The target was human CD70 (THD domain): DVAELQLNHTGPQQDPRLYWQGGPALGRSFLHGPELDKGQLRIHRDGIYMVHIQVTLAICSSTTASRHHPTTLAVGICSPASRSISLLRLSFHQGCTIASQRLTPLARGDTLCTNLTGTLLPSRNTDETFFGVQWV

The starting binder was a nanobody, numbered sequentially along its chain: EVQLVESGGGLVQPGRSLTLSCAASGFIVREALVGWYRQAPGKQRELVAAILEERLFYADSVKGRFTISRDNAKNSIYLQMNSLRPEDTALYYCARIELDSRGRPEVYWGQGTQVTVSS

All structures and binding changes were computed predictions, not laboratory measurements.

## Mutant 1

The binder's glutamate 54 was changed to tryptophan, phenylalanine 57 to tyrosine and proline 105 to leucine. In CDR2, Glu54 had no stable contact, while Phe57 lay against target Asp46, Pro105 and Ala107. The CDR3 proline rested on target Met50 and Val136.

Predicted affinity increased slightly, and this became the baseline. Tyr57 covered target Asp46, Gly47 and Ile48, binder Leu105 met target Leu103 and Val136, and Trp54 found no steady partner. Binder Leu52 and Leu99 also reached target Thr104 and Met50, respectively. Fuller hydrophobic coverage may have helped, though no single mutation could be credited.

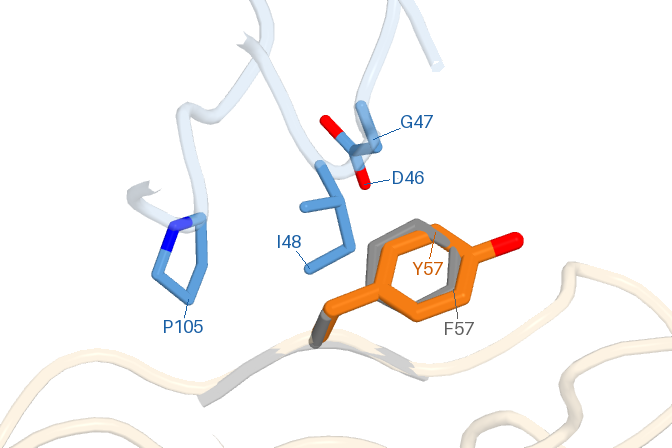
Phenylalanine 57 (old, gray) to tyrosine (new, orange) beside target Asp46, Gly47, Ile48 and Pro105 (blue), with the old binder laid onto the new pose. The close-ups each come from a single predicted structure, whose polar contacts are dashed; the description keeps to bonds found in a majority of the models.

## Mutant 2

In CDR3, glycine 103 was changed to serine. The glycine had only grazed target Gln101.

A slight predicted gain made this the baseline. Ser103 lay against target Gln101 and hydrogen-bonded to it, suggesting a small benefit from offering that amide a compact polar partner.

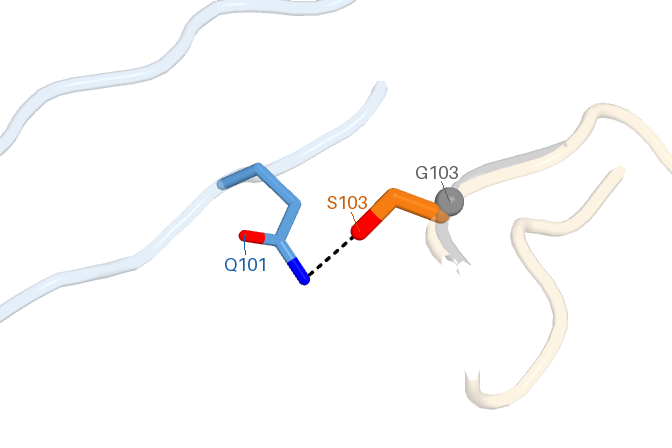
Glycine 103 to serine, beside target Gln101.

## Mutant 3

The binder mutations were leucine 33 to isoleucine, leucine 52 to aspartate and leucine 56 to phenylalanine. Leu33, in CDR1, had touched target Ile48, Leu103 and Pro105. Leu52 had rested on target Thr104 and Pro105, and Leu56 had brushed that proline.

The mutant scored far below the baseline and was dropped. It could not be placed reliably on CD70. Putting a carboxylate against a largely nonpolar surface was a plausible cause, but the other mutations may have contributed.

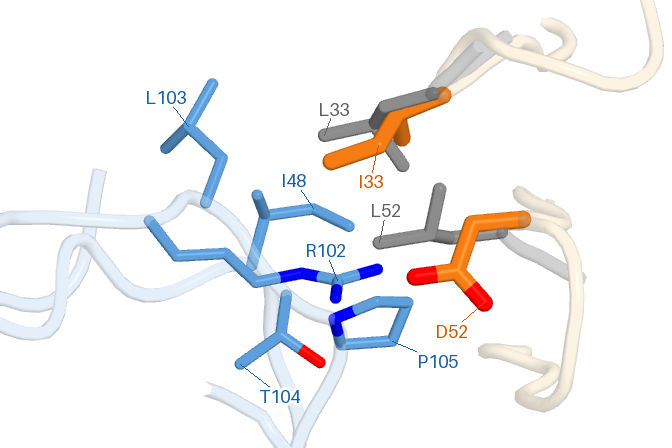
Leucine 52 to aspartate and leucine 33 to isoleucine, with target Ile48, Leu103, Thr104 and Pro105.

## Mutant 4

Binder leucine 56 went to threonine, tyrosine 57 to phenylalanine and serine 103 to glycine. Leu56 had skimmed target Pro105, Tyr57 had covered target Asp46 and Gly47, and Ser103 had hydrogen-bonded to target Gln101.

Predicted affinity was about the same, and the baseline stayed. Thr56 remained peripheral and the serine's bond disappeared. Phe57 added target Ile48 and binder Trp54 reached target Ile85, while binder Leu47 and Leu99 lost target Ile48 and Met50, respectively. These shifts may have canceled out.

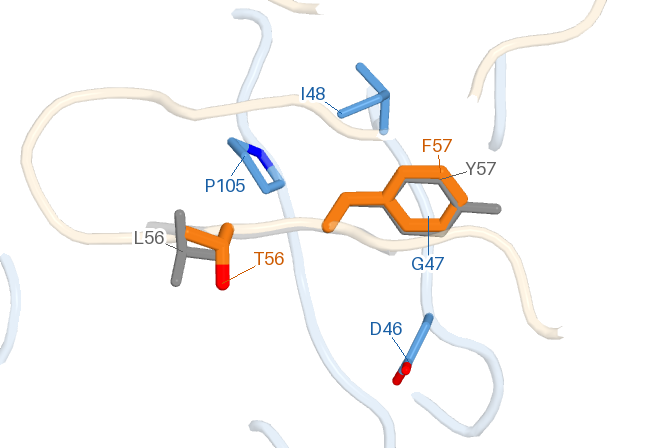
Tyrosine 57 to phenylalanine and leucine 56 to threonine, with target Asp46, Gly47, Ile48 and Pro105.

## Mutant 5

This mutant paired binder valine 34 to methionine with serine 103 to glycine. Val34 had no regular partner, whereas Ser103 bonded to target Gln101.

The predicted effect was neutral, and neither mutation was kept. Met34 made no lasting contact, Gly103 hardly reached the glutamine, and binder Arg55 came near the similarly charged target Arg83. The serine's bond appeared to count for little.

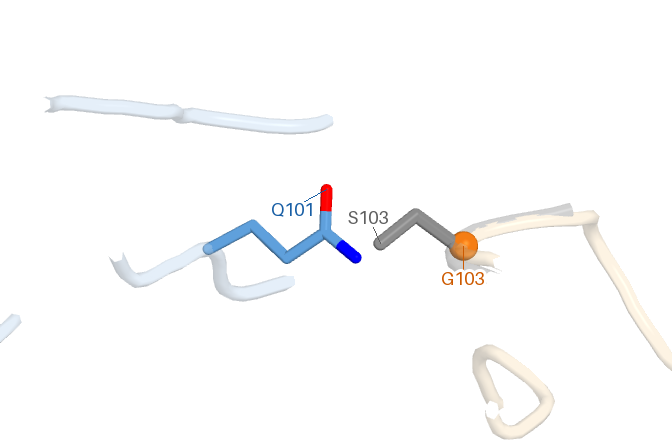
Serine 103 to glycine, beside target Gln101.

## Mutant 6

Binder tyrosine 57 was changed to phenylalanine on its own. The tyrosine had lain against target Asp46 and Gly47.

Predicted affinity was lower, so tyrosine stayed. Phe57 touched the same residues, while binder Trp54 met target Ile85 and binder Arg55 approached target Arg102, another positive charge. The hydroxyl may suit the polar surroundings of target Asp46, but it had no identified hydrogen bond, and mutant 4 had tolerated its removal.

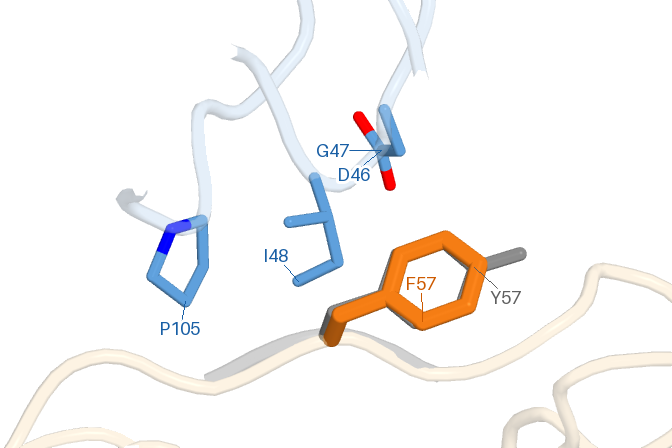
Tyrosine 57 to phenylalanine, with target Asp46, Gly47, Ile48 and Pro105.

## Mutant 7

CDR3 received two mutations, isoleucine 97 to leucine and glutamate 106 to glutamine. Ile97 had lightly touched target Leu103, and Glu106 had no consistent contact.

The predicted effect was positive, and both entered the baseline. Leu97 brushed target Ile48 as well as Leu103, Gln106 remained unpartnered, and binder Trp54 settled on target Ile85. Leucine's different branching may have fitted the hydrophobic patch better, or removing a negative charge may have helped. The two effects were not separated.

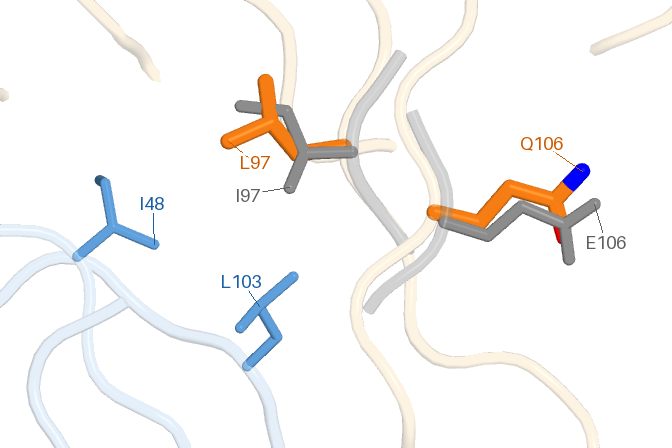
Isoleucine 97 to leucine and glutamate 106 to glutamine, with target Ile48 and Leu103.

## Mutant 8

Binder leucine 97 was returned to isoleucine, and leucine 105 changed to tyrosine. The former had grazed target Ile48 and Leu103, and the latter had sat on target Leu103 and Val136.

A predicted loss left the baseline in place. Ile97 no longer reached target Ile48, and Tyr105 kept only target Val136. Binder Trp54 and Tyr57 also lost target Ile85 and Ile48, respectively. A large, flat ring may fit this aliphatic surface poorly, though the reversion could share the blame.

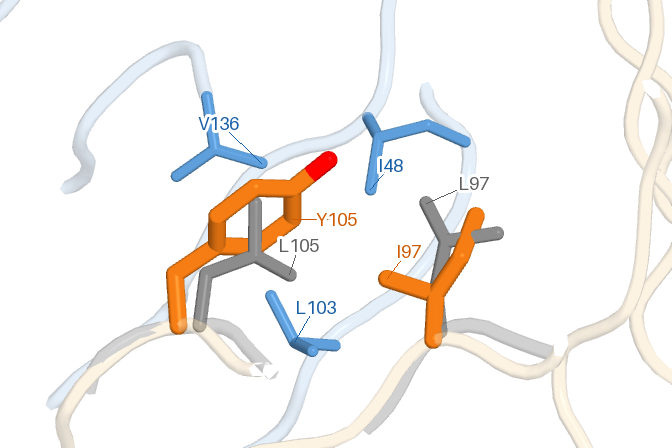
Leucine 105 to tyrosine and leucine 97 to isoleucine, with target Ile48, Leu103 and Val136.

## Mutant 9

In CDR3, leucine 99 went to tryptophan and serine 103 to isoleucine. Leu99 had spanned target Met50, Gln101 and Leu103, with Ser103 bonded to the same glutamine.

Predicted affinity decreased, and the pair was discarded. Trp99 lost target Leu103, Ile103 had no stable contact, and binder Leu105 left both its partners. A new hydrogen bond from binder Arg104 to target Gln134 apparently did not compensate. The bulky indole may have pushed the loop off the hydrophobic patch.

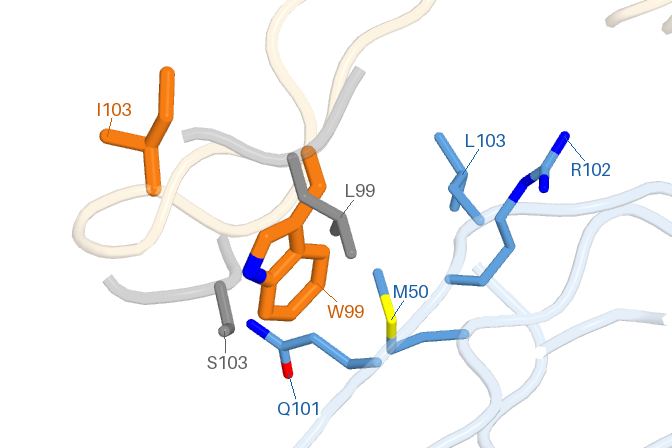
Leucine 99 to tryptophan and serine 103 to isoleucine, with target Met50, Gln101, Arg102 and Leu103.

## Mutant 10

The CDR2 mutations were alanine 50 to valine, leucine 52 to isoleucine and tyrosine 57 to tryptophan. Ala50 had just reached target Ile48, Leu52 had contacted target Thr104 and Pro105, and Tyr57 had covered target Asp46 through Ile48.

The predicted loss was large, and the baseline stood. No dependable pose emerged, so contacts could not explain it. Added bulk and altered branching may have crowded the interface.

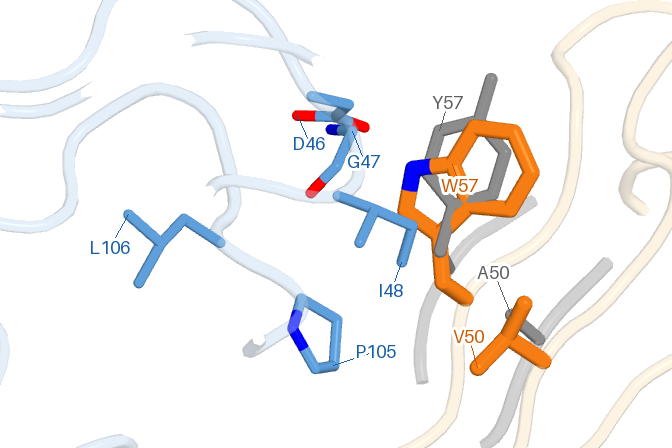
Tyrosine 57 to tryptophan and alanine 50 to valine, with target Asp46, Gly47, Ile48 and Pro105.

## Mutant 11

Binder leucine 52 was mutated to isoleucine, tyrosine 57 to asparagine and glutamate 98 to lysine. Leu52 had lain on target Thr104 and Pro105, and Tyr57 on target Asp46 through Ile48. Glu98 had skimmed target Leu103.

Predicted affinity was far lower, and nothing was retained. Ile52 kept only the proline, and Lys98 stayed marginal. Asn57 touched target Gly47 and Pro105 and bonded to the backbone of target Leu106. Binder Asp60 gained a salt bridge to target Arg108, but binder Trp54 and Arg55 lost their packing against target Ile85 and Pro105, respectively. New polar links seemingly could not replace the lost packing.

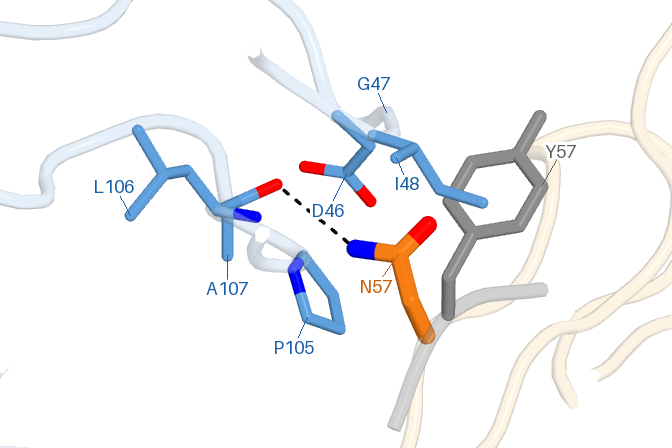
Tyrosine 57 to asparagine, with target Asp46, Gly47, Ile48, Pro105 and Leu106.

## Mutant 12

Three binder positions reverted: tryptophan 54 to glutamate, tyrosine 57 to phenylalanine and leucine 97 to isoleucine. Trp54 had touched target Ile85, Tyr57 had covered target Asp46 through Ile48, and Leu97 had brushed target Ile48 and Leu103.

The mutant scored slightly below the baseline and was set aside. Glu54 had no steady partner, neither Phe57 nor Ile97 reached target Ile48, and binder Leu105 lost target Val136. Thinner hydrophobic coverage was a possible reason.

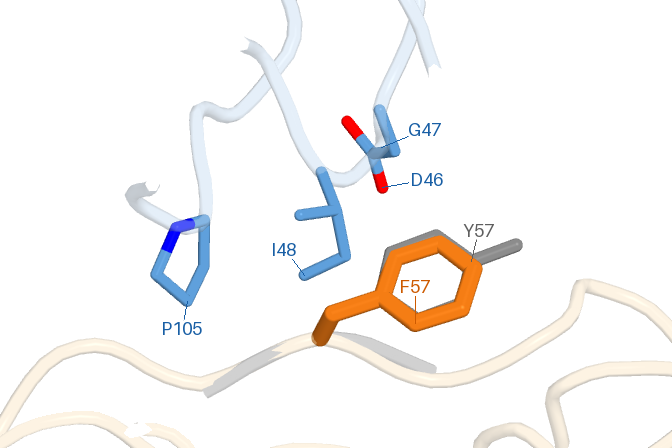
Tyrosine 57 to phenylalanine, beside target Asp46, Gly47, Ile48 and Pro105.

## Mutant 13

Within CDR2, alanine 50 went to phenylalanine, arginine 55 to valine and tyrosine 57 to threonine. Ala50 had grazed target Ile48, and Tyr57 had rested on target Asp46 through Ile48. Arg55, although near target Arg83, had hydrogen-bonded to target Thr104 and the backbone of target Pro105.

The predicted effect was strongly negative, so the baseline held. Phe50 pressed on target Ile48, Val55 met target Ile77, Ile85 and Pro105, and Thr57 bonded to the target backbone at Gly47 and Leu106. However, the arginine's bonds and the tyrosine ring were gone, and binder Leu105 left target Val136. Those losses may have outweighed the new contacts.

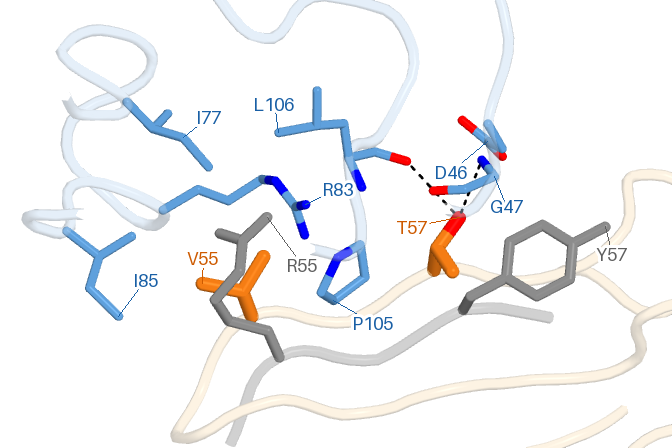
Arginine 55 to valine and tyrosine 57 to threonine, with target Gly47, Ile77, Arg83, Ile85, Pro105 and Leu106.

## Mutant 14

Binder tryptophan 54 was changed to glutamate, leucine 97 to isoleucine and serine 103 to glycine. On the target, the tryptophan had touched Ile85, the leucine had skimmed Ile48 and Leu103, and the serine had bonded to Gln101.

Predicted affinity barely moved, and the baseline was kept. The mutated positions lost target Ile85, Ile48 and the hydrogen bond, and binder Leu105 lost target Val136. These contacts seemed dispensable here, which cautioned against crediting mutant 7 to Leu97 alone.

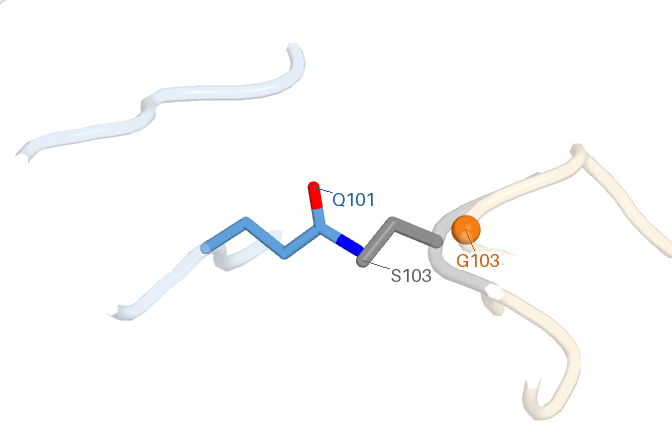
Serine 103 to glycine, next to target Gln101.

## Mutant 15

This binder combined arginine 55 to asparagine, tyrosine 57 to histidine and leucine 99 to phenylalanine. Arg55 had bonded to target Thr104 and Pro105, Tyr57 had covered target Asp46 through Ile48, and Leu99 had contacted target Met50, Gln101 and Leu103.

Predicted affinity decreased sharply, and the mutant was dropped. Its placement was too uncertain for contacts to be interpreted. Disturbing CDR2 and CDR3 together may have removed too much support.

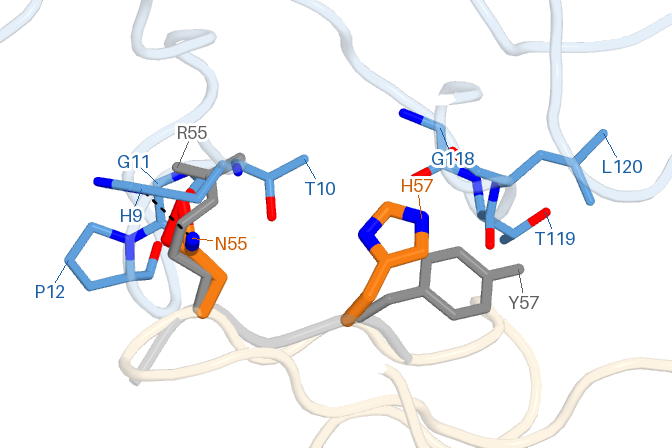
Arginine 55 to asparagine and tyrosine 57 to histidine, with the old binder laid onto the new pose and target His9 through Pro12 and Gly118 through Leu120 drawn.

## Mutant 16

Binder leucine 52 went to asparagine, tyrosine 58 to histidine and serine 103 to glutamine. Leu52 had sat on target Thr104 and Pro105, Tyr58 had no lasting contact, and Ser103 had bonded to target Gln101.

It scored below the baseline and was not adopted. Asn52 retained only the proline, Gln103 touched target Gln101 without bonding, and His58 stayed unpartnered. Binder Tyr57 lost target Ile48. Leucine's shape and nonpolar character probably mattered at position 52, although it was never replaced alone.

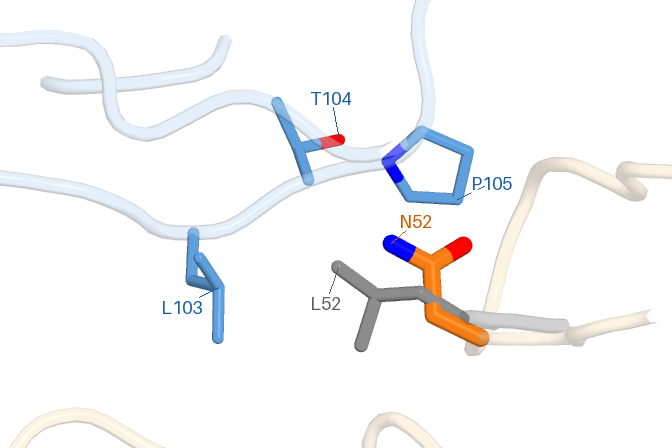
Leucine 52 to asparagine, with target Leu103, Thr104 and Pro105.

## Mutant 17

The binder mutations were tryptophan 54 to glutamate, tyrosine 57 to phenylalanine and serine 103 to glycine. Their target partners had been Ile85, Asp46 through Ile48, and Gln101, respectively.

The mutant scored about level with the baseline, which remained. Glu54 lost target Ile85 and Gly103 merely brushed target Met50 and Gln101, but Phe57 preserved the tyrosine's contacts. The ring alone appeared sufficient in this setting.

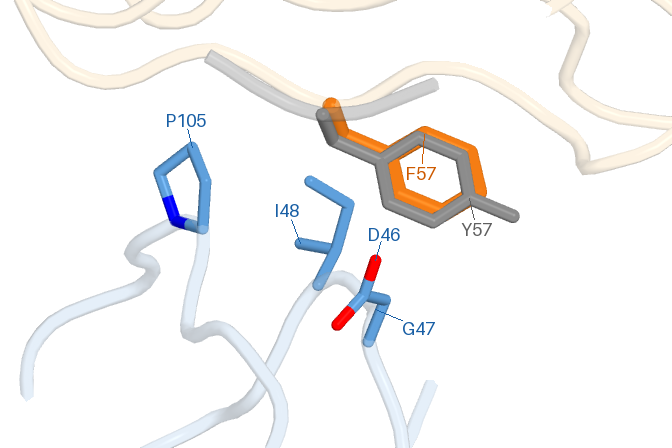
Tyrosine 57 to phenylalanine, near target Asp46, Gly47, Ile48 and Pro105.

## Mutant 18

Binder serine 103, the hydrogen-bond partner of target Gln101, was changed to glycine by itself.

Predicted affinity was essentially unchanged, and serine stayed. Gly103 only grazed the glutamine, while binder Tyr57 and Leu105 lost target Ile48 and Val136, respectively. Together with mutant 2, this suggested that the serine's benefit was small and depended on the surrounding sequence.

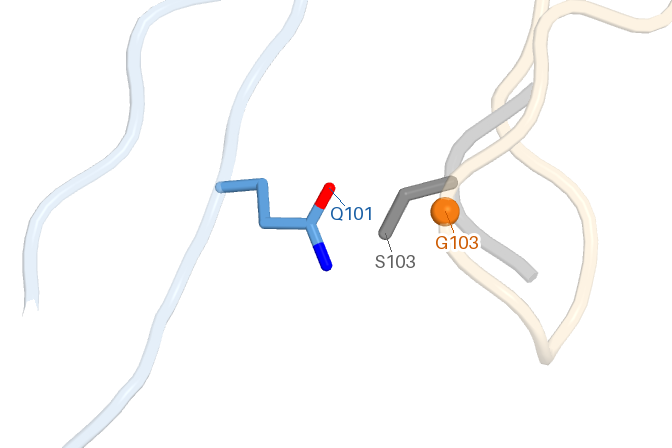
Serine 103 to glycine, with target Gln101.

## Mutant 19

Binder tryptophan 54 was mutated to glutamate, tyrosine 57 to phenylalanine and arginine 102 to tyrosine. Trp54 had rested on target Ile85 and Tyr57 on target Asp46 through Ile48, while the arginine had no regular partner.

There was no clear predicted gain or loss, and the baseline stood. Glu54 skimmed target Ile85, Phe57 kept the ring's contacts, and Tyr102 found no stable partner. Binder Leu105 lost target Leu103 and Val136, so its packing, like the tryptophan's, seemed optional.

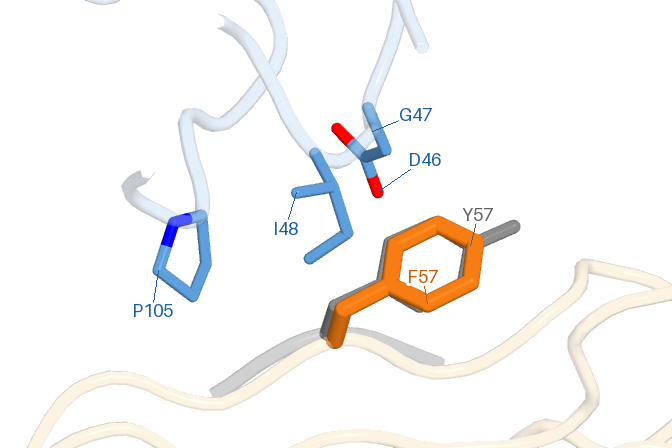
Tyrosine 57 to phenylalanine, alongside target Asp46, Gly47, Ile48 and Pro105.

## What the predictions favored

The best design was mutant 7: EVQLVESGGGLVQPGRSLTLSCAASGFIVREALVGWYRQAPGKQRELVAAILEWRLYYADSVKGRFTISRDNAKNSIYLQMNSLRPEDTALYYCARLELDSRSRLQVYWGQGTQVTVSS

It carried glutamate 54 to tryptophan, phenylalanine 57 to tyrosine, isoleucine 97 to leucine, glycine 103 to serine, proline 105 to leucine and glutamate 106 to glutamine. Its predicted affinity was far higher than the starting binder's, and its interface was modelled with moderate confidence.

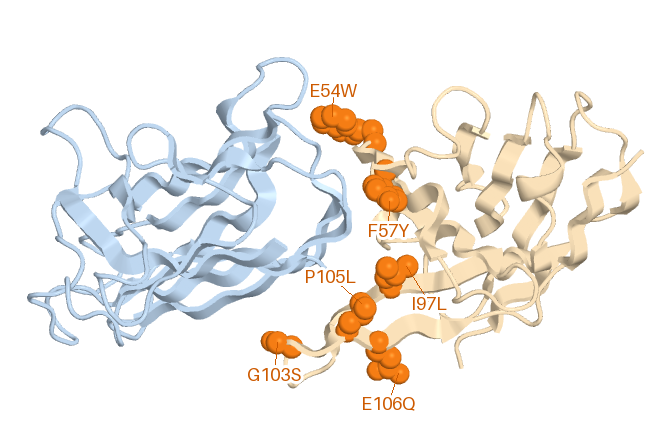
The final complex, with the target pale blue, the binder pale orange and side chains that differ from the start as orange spheres.

The predictions favored medium-sized aliphatic side chains over target Ile48, Met50, Leu103 and Pro105, supplied mainly by binder Leu33, Leu52 and Leu99. Against target Asp46 through Ile48, binder position 57 did best with a six-membered aromatic ring, tyrosine being safer than phenylalanine. Binder Arg55 provided a long hydrogen-bond donor for target Thr104 and the Pro105 backbone. In the framework, Leu47 touched target Ile48 and Lys63 formed a salt bridge with target Asp46, though neither was varied.

Binder Trp54, Leu97, Ser103 and Leu105 looked like secondary contributors, since each could be replaced or lose its contacts in some setting without a predicted loss.

The predictions argued against polar or beta-branched residues at binder position 52, much smaller or larger residues at 57, added bulk at 50, aromatic rings at 99 and 105, and replacing Arg55. All of these warnings came from combined mutations, so individual blame stayed uncertain. Overall, preserving the close-fitting leucines and the ring at 57 was favored over trading them for new polar contacts.